# Designing a minibinder against collagen VII

The target is a fibronectin type-III domain of the human collagen alpha-1(VII) chain.

Target sequence: PVTDLQATELPGQRVRVSWSPVPGATQYRIIVRSTQGVERTLVLPGSQTAFDLDDVQAGLSYTVRVSARVGPREGSASVLTVRREPET

Starting binder: SKYLEDLENAGNLAEDIYLYLFGKDNQMPKDEMKKNLKADAKEILGDKYSEKEFEAAIEKAKKEYEKTGSKAKLIKVAMDYLKEQIDKKHN

This is the structural model for those sequences.
């Protein structure tokens, strides 16, 4: 399982999602789902422990699920909810 | 059991085959993804692993998706092959 899963707001309607490296990970599998139901699956190399969500709309919630793969084995997912507050 | 573990890993590999062939948001180079697929197949299948047969199974799964538009049918083609080899391994 990944640890320290967290989000950092970035300029330009972006959010950086990051986590601590999992020893032996050969890839990370990321599932992003918005409240509008659109689901994206990303495959990241095992050396990459962060990615940027683009076009994060104010007022919408995004569920980010991260799991590591060690060869063909998949570890338990960690889940983070991302929401940017509307601004005036 | 080792048999059930192999089946679970094969399911993960079948999903990986789909993402390799048709994933839209991959941030891993295609050649690295393919190398990982082969390494994973060899780990699961052991002495029953054949690179030629595995590549043929990937191509067959790809063609099934191109014909039907169905991820589930792609996965079934991949799993049919993998399970057959796993059954031989655990004979």
């Amino acid at each position: 399982p990944v640890t320290d899963l967290q989000a950092t707001e970035l300029p330009g309607q972006r959010v950086r999602v990051s986590w601590s490296p999992v020893p032996g990970a050969t890839q990370y599998r990321i599932i992003v789902r918005s409240t509008q139901g659109v689901e994206r699956t990303l495959v990241l190399p095992g050396s990459q422990t962060a990615f940027d969500l683009d076009d994060v709309q104010a007022g919408l919630s995004y569920t980010v699920r991260v799991s590591a793969r060690v060869g063909p084995r998949e570890g338990s997912a960690s889940v983070l909810t991302v929401r940017r507050e509307p601004e005036t | 059991s080792k048999y059930l573990e192999d089946l679970e890993n094969a399911g993960n590999l079948a999903e990986d085959i789909y993402l390799y062939l048709f994933g839209k948001d991959n941030q891993m180079p295609k050649d690295e993804m393919k190398k990982n697929l082969k390494a994973d197949a060899k780990e699961i299948l052991g002495d029953k692993y054949s690179e030629k047969e595995f590549e043929a199974a990937i191509e067959k799964a790809k063609k099934e998706y191109e014909k039907t538009g169905s991820k589930a049918k792609l996965i079934k083609v991949a799993m049919d092959y993998l399970k057959e080899q796993i059954d031989k391994k655990h004979n």

Every structure and binding outcome described here is a computed prediction, not a measurement.

## The target's strands and arginines

The first variant is M33L. In the binder's helix 2, M33 packs against the target's V43. Binding drops, according to the model. L33 only grazes V43, and the binder's M28 loses its backbone hydrogen bond to that residue. Branched leucine probably lacks methionine's reach. The starting design remains the parent, the best design so far.

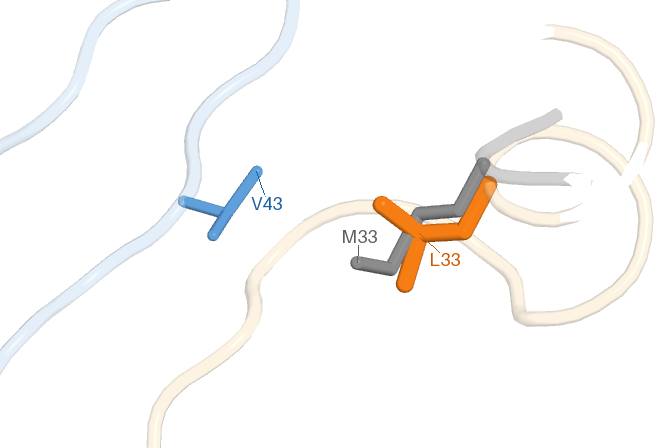
M33L beside the target's V43, with the old side chain in gray, the new one in orange and target residues in blue. In every panel, a dashed line is a polar contact in that particular model; some don't hold up in repeat predictions, and the text doesn't count them.

N9F+L19F changes helix 1, where N9 rests on the target's P72 and L19 on its R29, T41 and V43. Adding these mutations is expected to make binding tighter. F9 reaches the target's R73 as well as P72, F19 keeps leucine's partners, and the binder's N36 gains a hydrogen bond to the target's T26 backbone. Aromatic rings can lie flat against proline and arginine, which may help, but neither mutation can be credited alone. This variant becomes the parent.

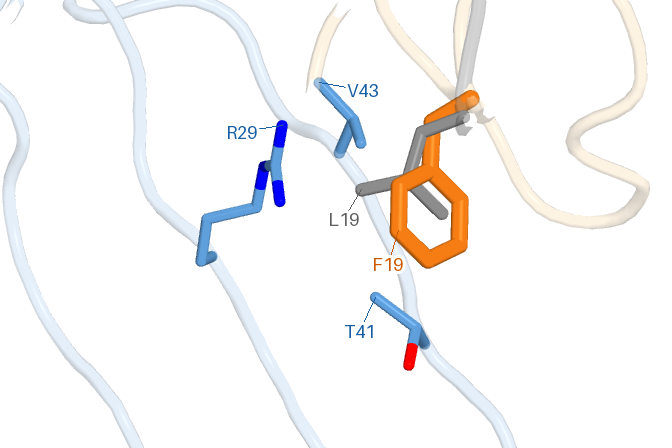
L19F with the target's R29, T41 and V43.

N12Q lengthens a helix 1 side chain that packs on the target's R69 and hydrogen-bonds to its P72 backbone. Predicted binding deteriorates sharply, and no reliable bound arrangement emerges. Glutamine offers the same amide one carbon farther out, so this site probably demands precise spacing.

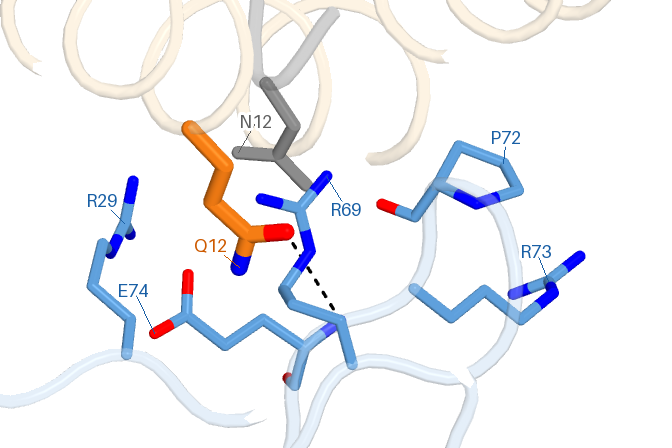
N12Q near the target's R69, P72 and R73.

F19W enlarges the ring lying over the target's R29, T41 and V43. This variant is predicted to bind less avidly than the parent. W19 retains R29 and T41 but loses V43, suggesting that the larger ring fits this patch less well.

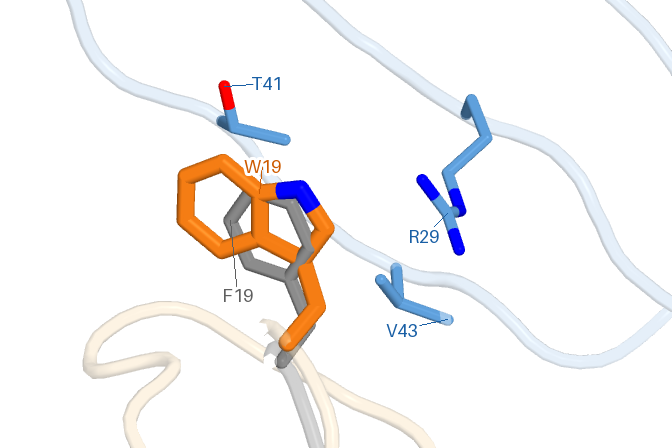
F19W with the target's R29, T41 and V43.

In D16R+E32L, helix 1's D16 starts out salt-bridged to the target's R29 and R69, while helix 2's E32 just brushes its P45. The variant is expected to bind far less tightly than the parent. The model cannot place it with confidence. Repulsion between R16 and the target's arginines is a plausible cause, though E32L may contribute.

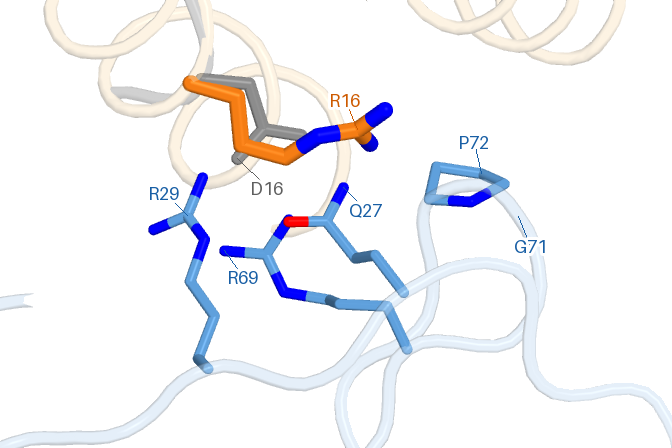
D16R laid onto the parent's pose, near the target's R29 and R69.

## Around the target's P72 and R29

I44L swaps a helix 2 residue that packs on the target's P72 for its isomer. Modelled binding falls steeply. L44 makes no lasting contact, and the binder's M28 and N36 lose their hydrogen bonds to the target's backbone. Isoleucine's branching may help seat the whole binder, something hydrophobicity alone does not ensure.

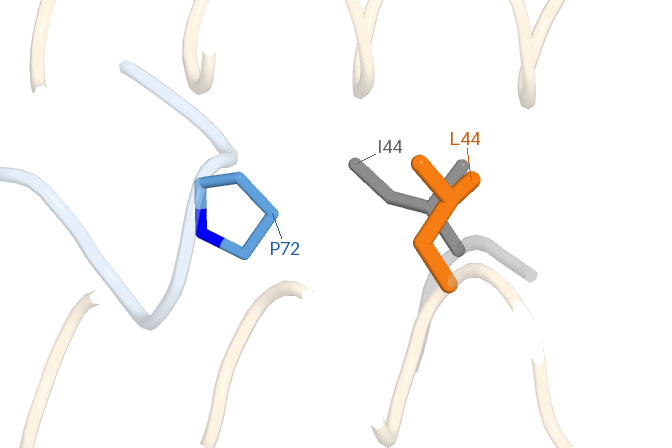
I44L beside the target's P72.

F9E+M28T alters both the ring on the target's P72 and R73 and a residue in the binder's loop. There, M28 packs against the target's Q27, L44 and P45 and pairs backbones with its V43. Adding these mutations is predicted to make binding much weaker. E9 keeps only P72, while T28 touches P45 and hydrogen-bonds to the V43 backbone. Both cover less surface, and either could be responsible.

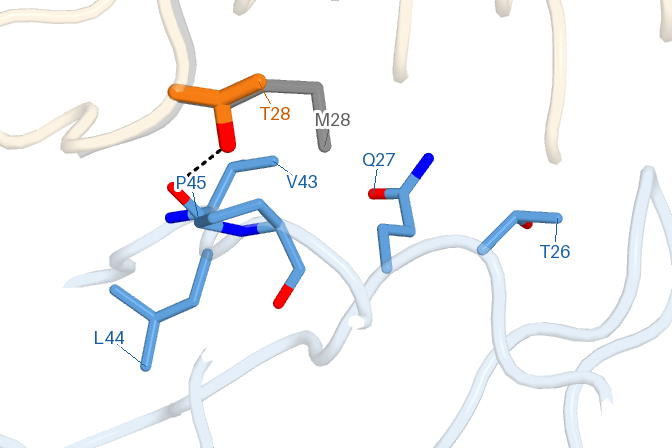
M28T among the target's Q27, V43, L44 and P45.

D16L changes only the aspartate bridging the target's R29 and R69. Computed binding deteriorates greatly, with no dependable placement of the binder. Leucine is similar in shape but can neither balance charge nor accept side-chain hydrogen bonds, so the carboxylate appears central.

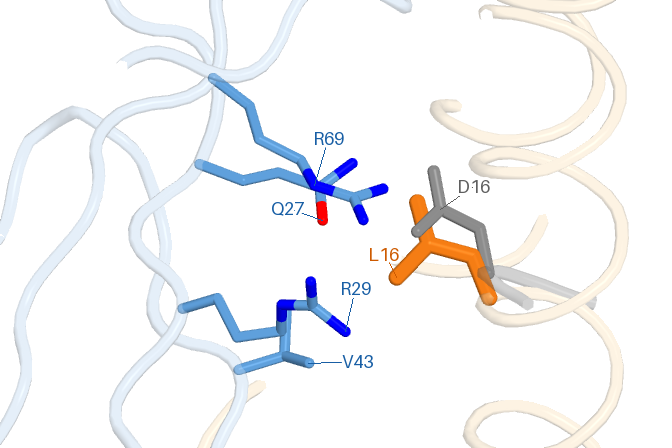
D16L near the target's R29 and R69.

F9L+D40A changes F9, on the target's P72 and R73, and helix 2's D40, on its G71 and P72. This variant is expected to bind less avidly than the parent. L9 keeps the ring's partners, but A40 loses G71, and the binder's M28 loses its hold on the target's V43 and L44. Smaller side chains may cradle the P72 loop less snugly.

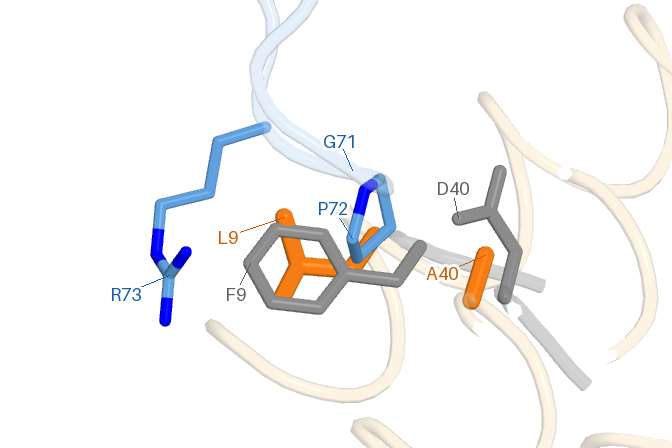
F9L+D40A around the target's G71, P72 and R73.

E15T replaces a helix 1 glutamate that forms a salt bridge with the target's R29. The variant is predicted to bind far less tightly than the parent. Short, neutral T15 scarcely reaches R29, suggesting that charge, length or both matter here.

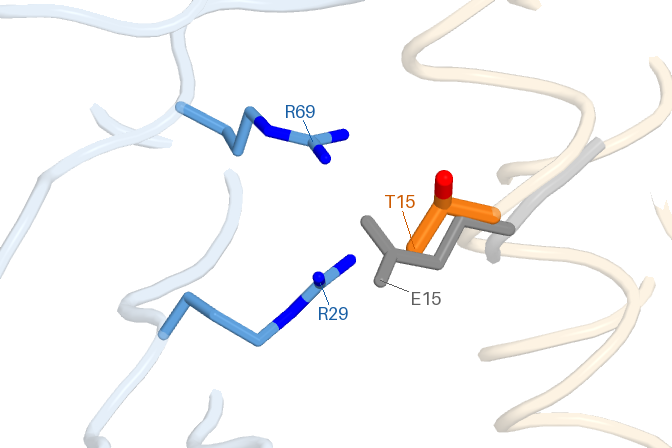
E15T near the target's R29 and R69.

F9R+D40G returns to the residues flanking the target's G71, P72 and R73. Binding plunges in the model. R9 still packs on P72 and R73 but brings a positive charge close to the latter, and G40 hardly meets P72. Repulsion, lost packing and glycine's tendency to loosen helices could all contribute.

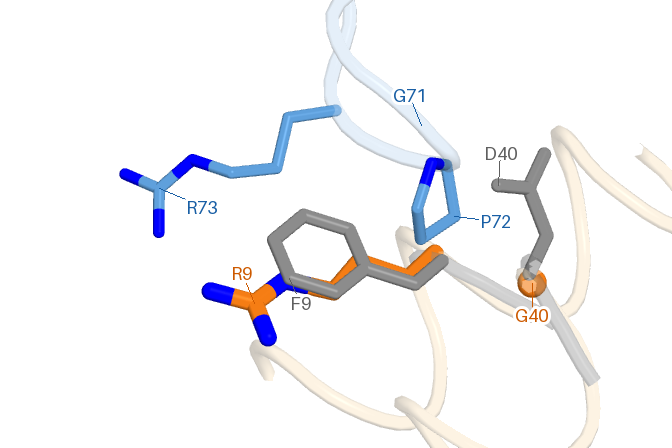
F9R+D40G around the target's G71, P72 and R73.

E43I replaces a helix 2 glutamate that packs on the target's P72. Adding this mutation is expected to make binding tighter. I43 touches the same proline, so the gain probably comes from giving that nonpolar ring a nonpolar neighbor. The parent now carries N9F+L19F+E43I.

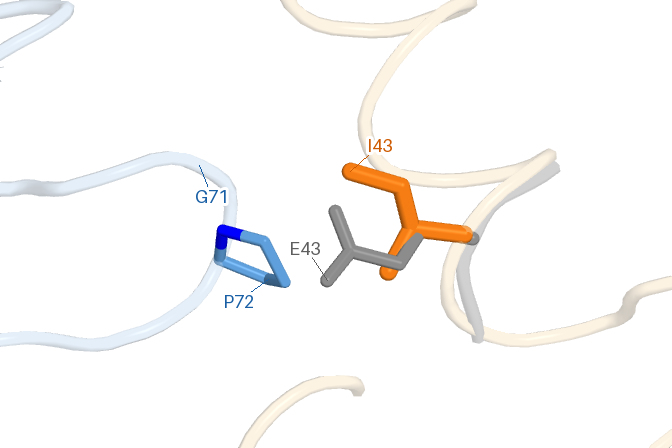
E43I beside the target's G71 and P72.

## The binder's loop and flanking helices

F19L+Q27N restores leucine over the target's R29, T41 and V43 and shortens a residue in the binder's loop. That residue, Q27, pairs backbones with the target's V43, packs on its L44 and hydrogen-bonds to its Q48. Predicted binding deteriorates markedly. L19 keeps the same partners and N27 keeps its hydrogen bonds, but binder residues 27 and 28 both lose L44, and M28 no longer pairs with V43. The loop may sit less securely, although removing the ring at 19 could also matter.

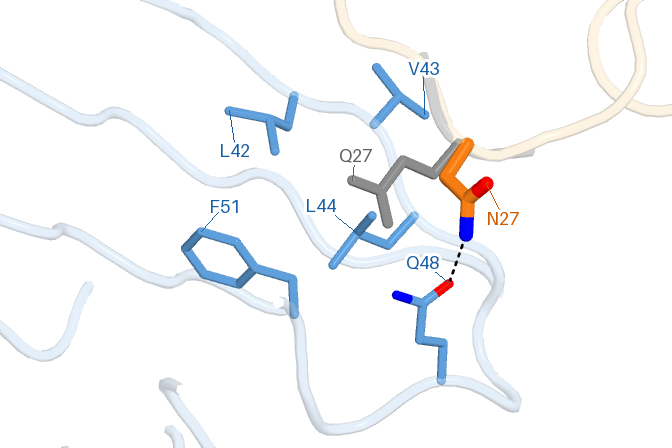
Q27N near the target's V43, L44 and Q48.

D25N neutralizes a binder loop residue that forms a salt bridge with the target's R40 and packs on its L42. This variant is expected to bind about as well as the parent, which is retained. N25 keeps L42 but loses the salt bridge, so that charge pair seems to contribute little.

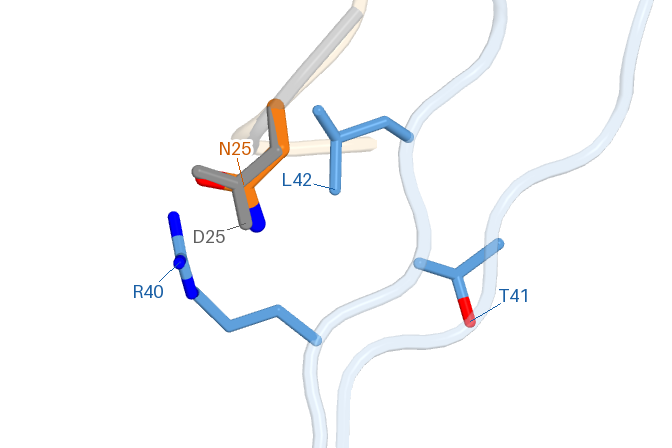
D25N near the target's R40 and L42.

E32K+N36F changes helix 2, where E32 skims the target's P45 and N36 hydrogen-bonds to its T26 backbone. The variant is predicted to bind less tightly than the parent. K32 remains marginal, F36 packs on T26 without the hydrogen bond, and the binder's M28 loses the target's V43 and L44. Packing may be a poor substitute for that polar contact, but the charge reversal cannot be excluded.

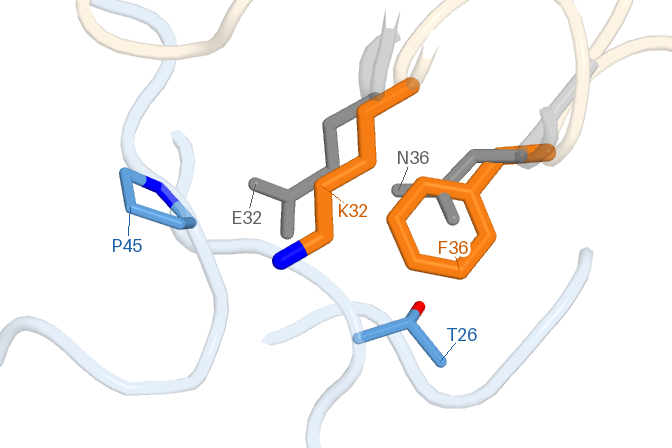
E32K+N36F near the target's T26 and P45.

F9V+D25E shrinks the residue on the target's P72 and R73 and lengthens the one on its R40 and L42. Binding drops, according to the model. V9 keeps the ring's partners, while E25 preserves the salt bridge and L42 contact and adds packing on R40. These contacts do not explain the decline.

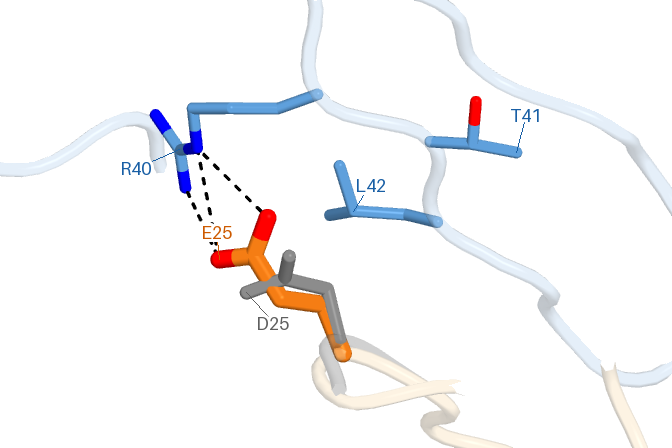
D25E near the target's R40 and L42.

F9A+N12Y removes the ring on the target's P72 and R73 and replaces the asparagine that engages its R69 and P72 backbone. Adding these mutations is expected to make binding much weaker. A9 loses R73, and Y12 packs on the target's R69 and E74 without the hydrogen bond to P72. As with N12Q, a larger residue may not suit position 12, though F9A confounds the comparison.

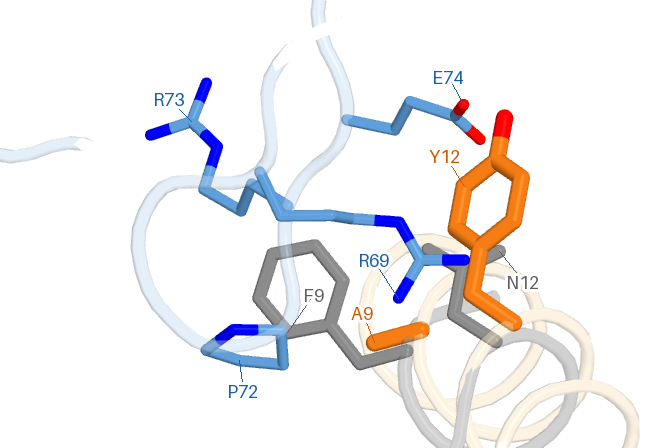
F9A+N12Y near the target's R69, P72, R73 and E74.

In D16N+M33K, the parent's D16 forms salt bridges with the target's R29 and R69 and hydrogen-bonds to its Q27, while M33 packs on its V43. Computed binding deteriorates severely. N16 hydrogen-bonds to the same partners, but K33 has no stable contact, and the binder's loop loses hydrogen bonds to the target's V43 and Q48. New polar contacts from helix 1 do not compensate. The result fits a need for negative charge at 16, although M33K may share the blame.

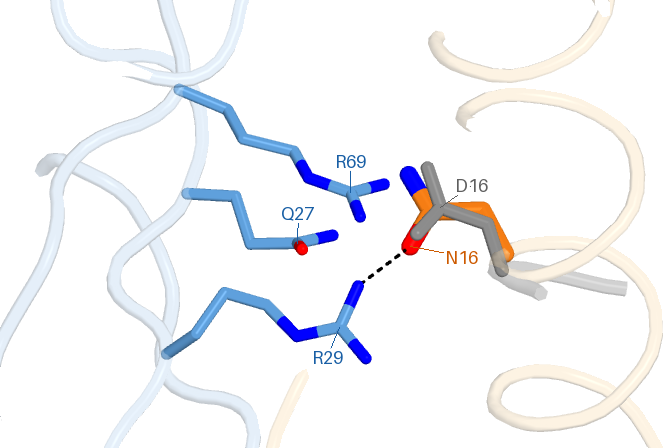
D16N with the target's Q27, R29 and R69.

## What the target wants from a binder

The best design overall is N9F+L19F+E43I, which has a confidently modelled interface and is predicted to bind more tightly than the starting binder.

Final binder: SKYLEDLEFAGNLAEDIYFYLFGKDNQMPKDEMKKNLKADAKIILGDKYSEKEFEAAIEKAKKEYEKTGSKAKLIKVAMDYLKEQIDKKHN

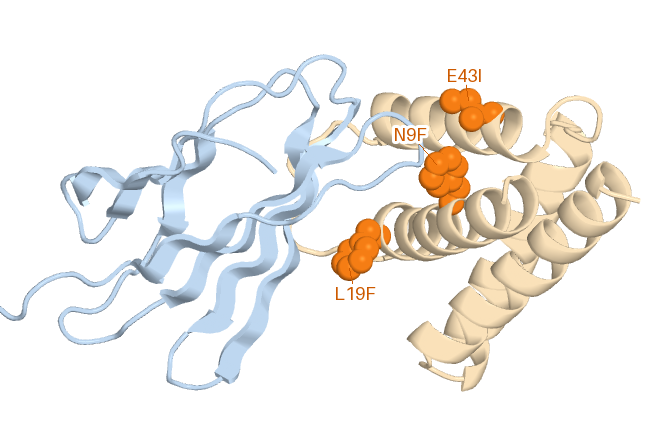
The final complex, with the target in pale blue, the binder in pale orange and side chains that differ from the start as orange spheres.

The predictions favor acidic binder residues facing the target's R29 and R69: aspartate at 16 and glutamate at 15. The charge at binder position 25 appears dispensable. Around the target's P72, they favor nonpolar packing from I43 and I44 and a precisely placed hydrogen bond from N12. F9 and D40 complete that cradle, though each was only changed alongside another residue.

Along the target's V43 strand, the predictions favor phenylalanine at binder position 19 and methionine at 33. They also support keeping the binder's Q27 and M28, which pair with that strand's backbone, and N36, which reaches the target's T26, though this evidence comes from combined mutations.

The changes to avoid are removing the acids at 15 and 16, putting positive charge beside the target's arginines, and enlarging residues 12 or 19. Even conservative swaps such as M33L and I44L weaken predicted binding, so shape matters along with chemical class.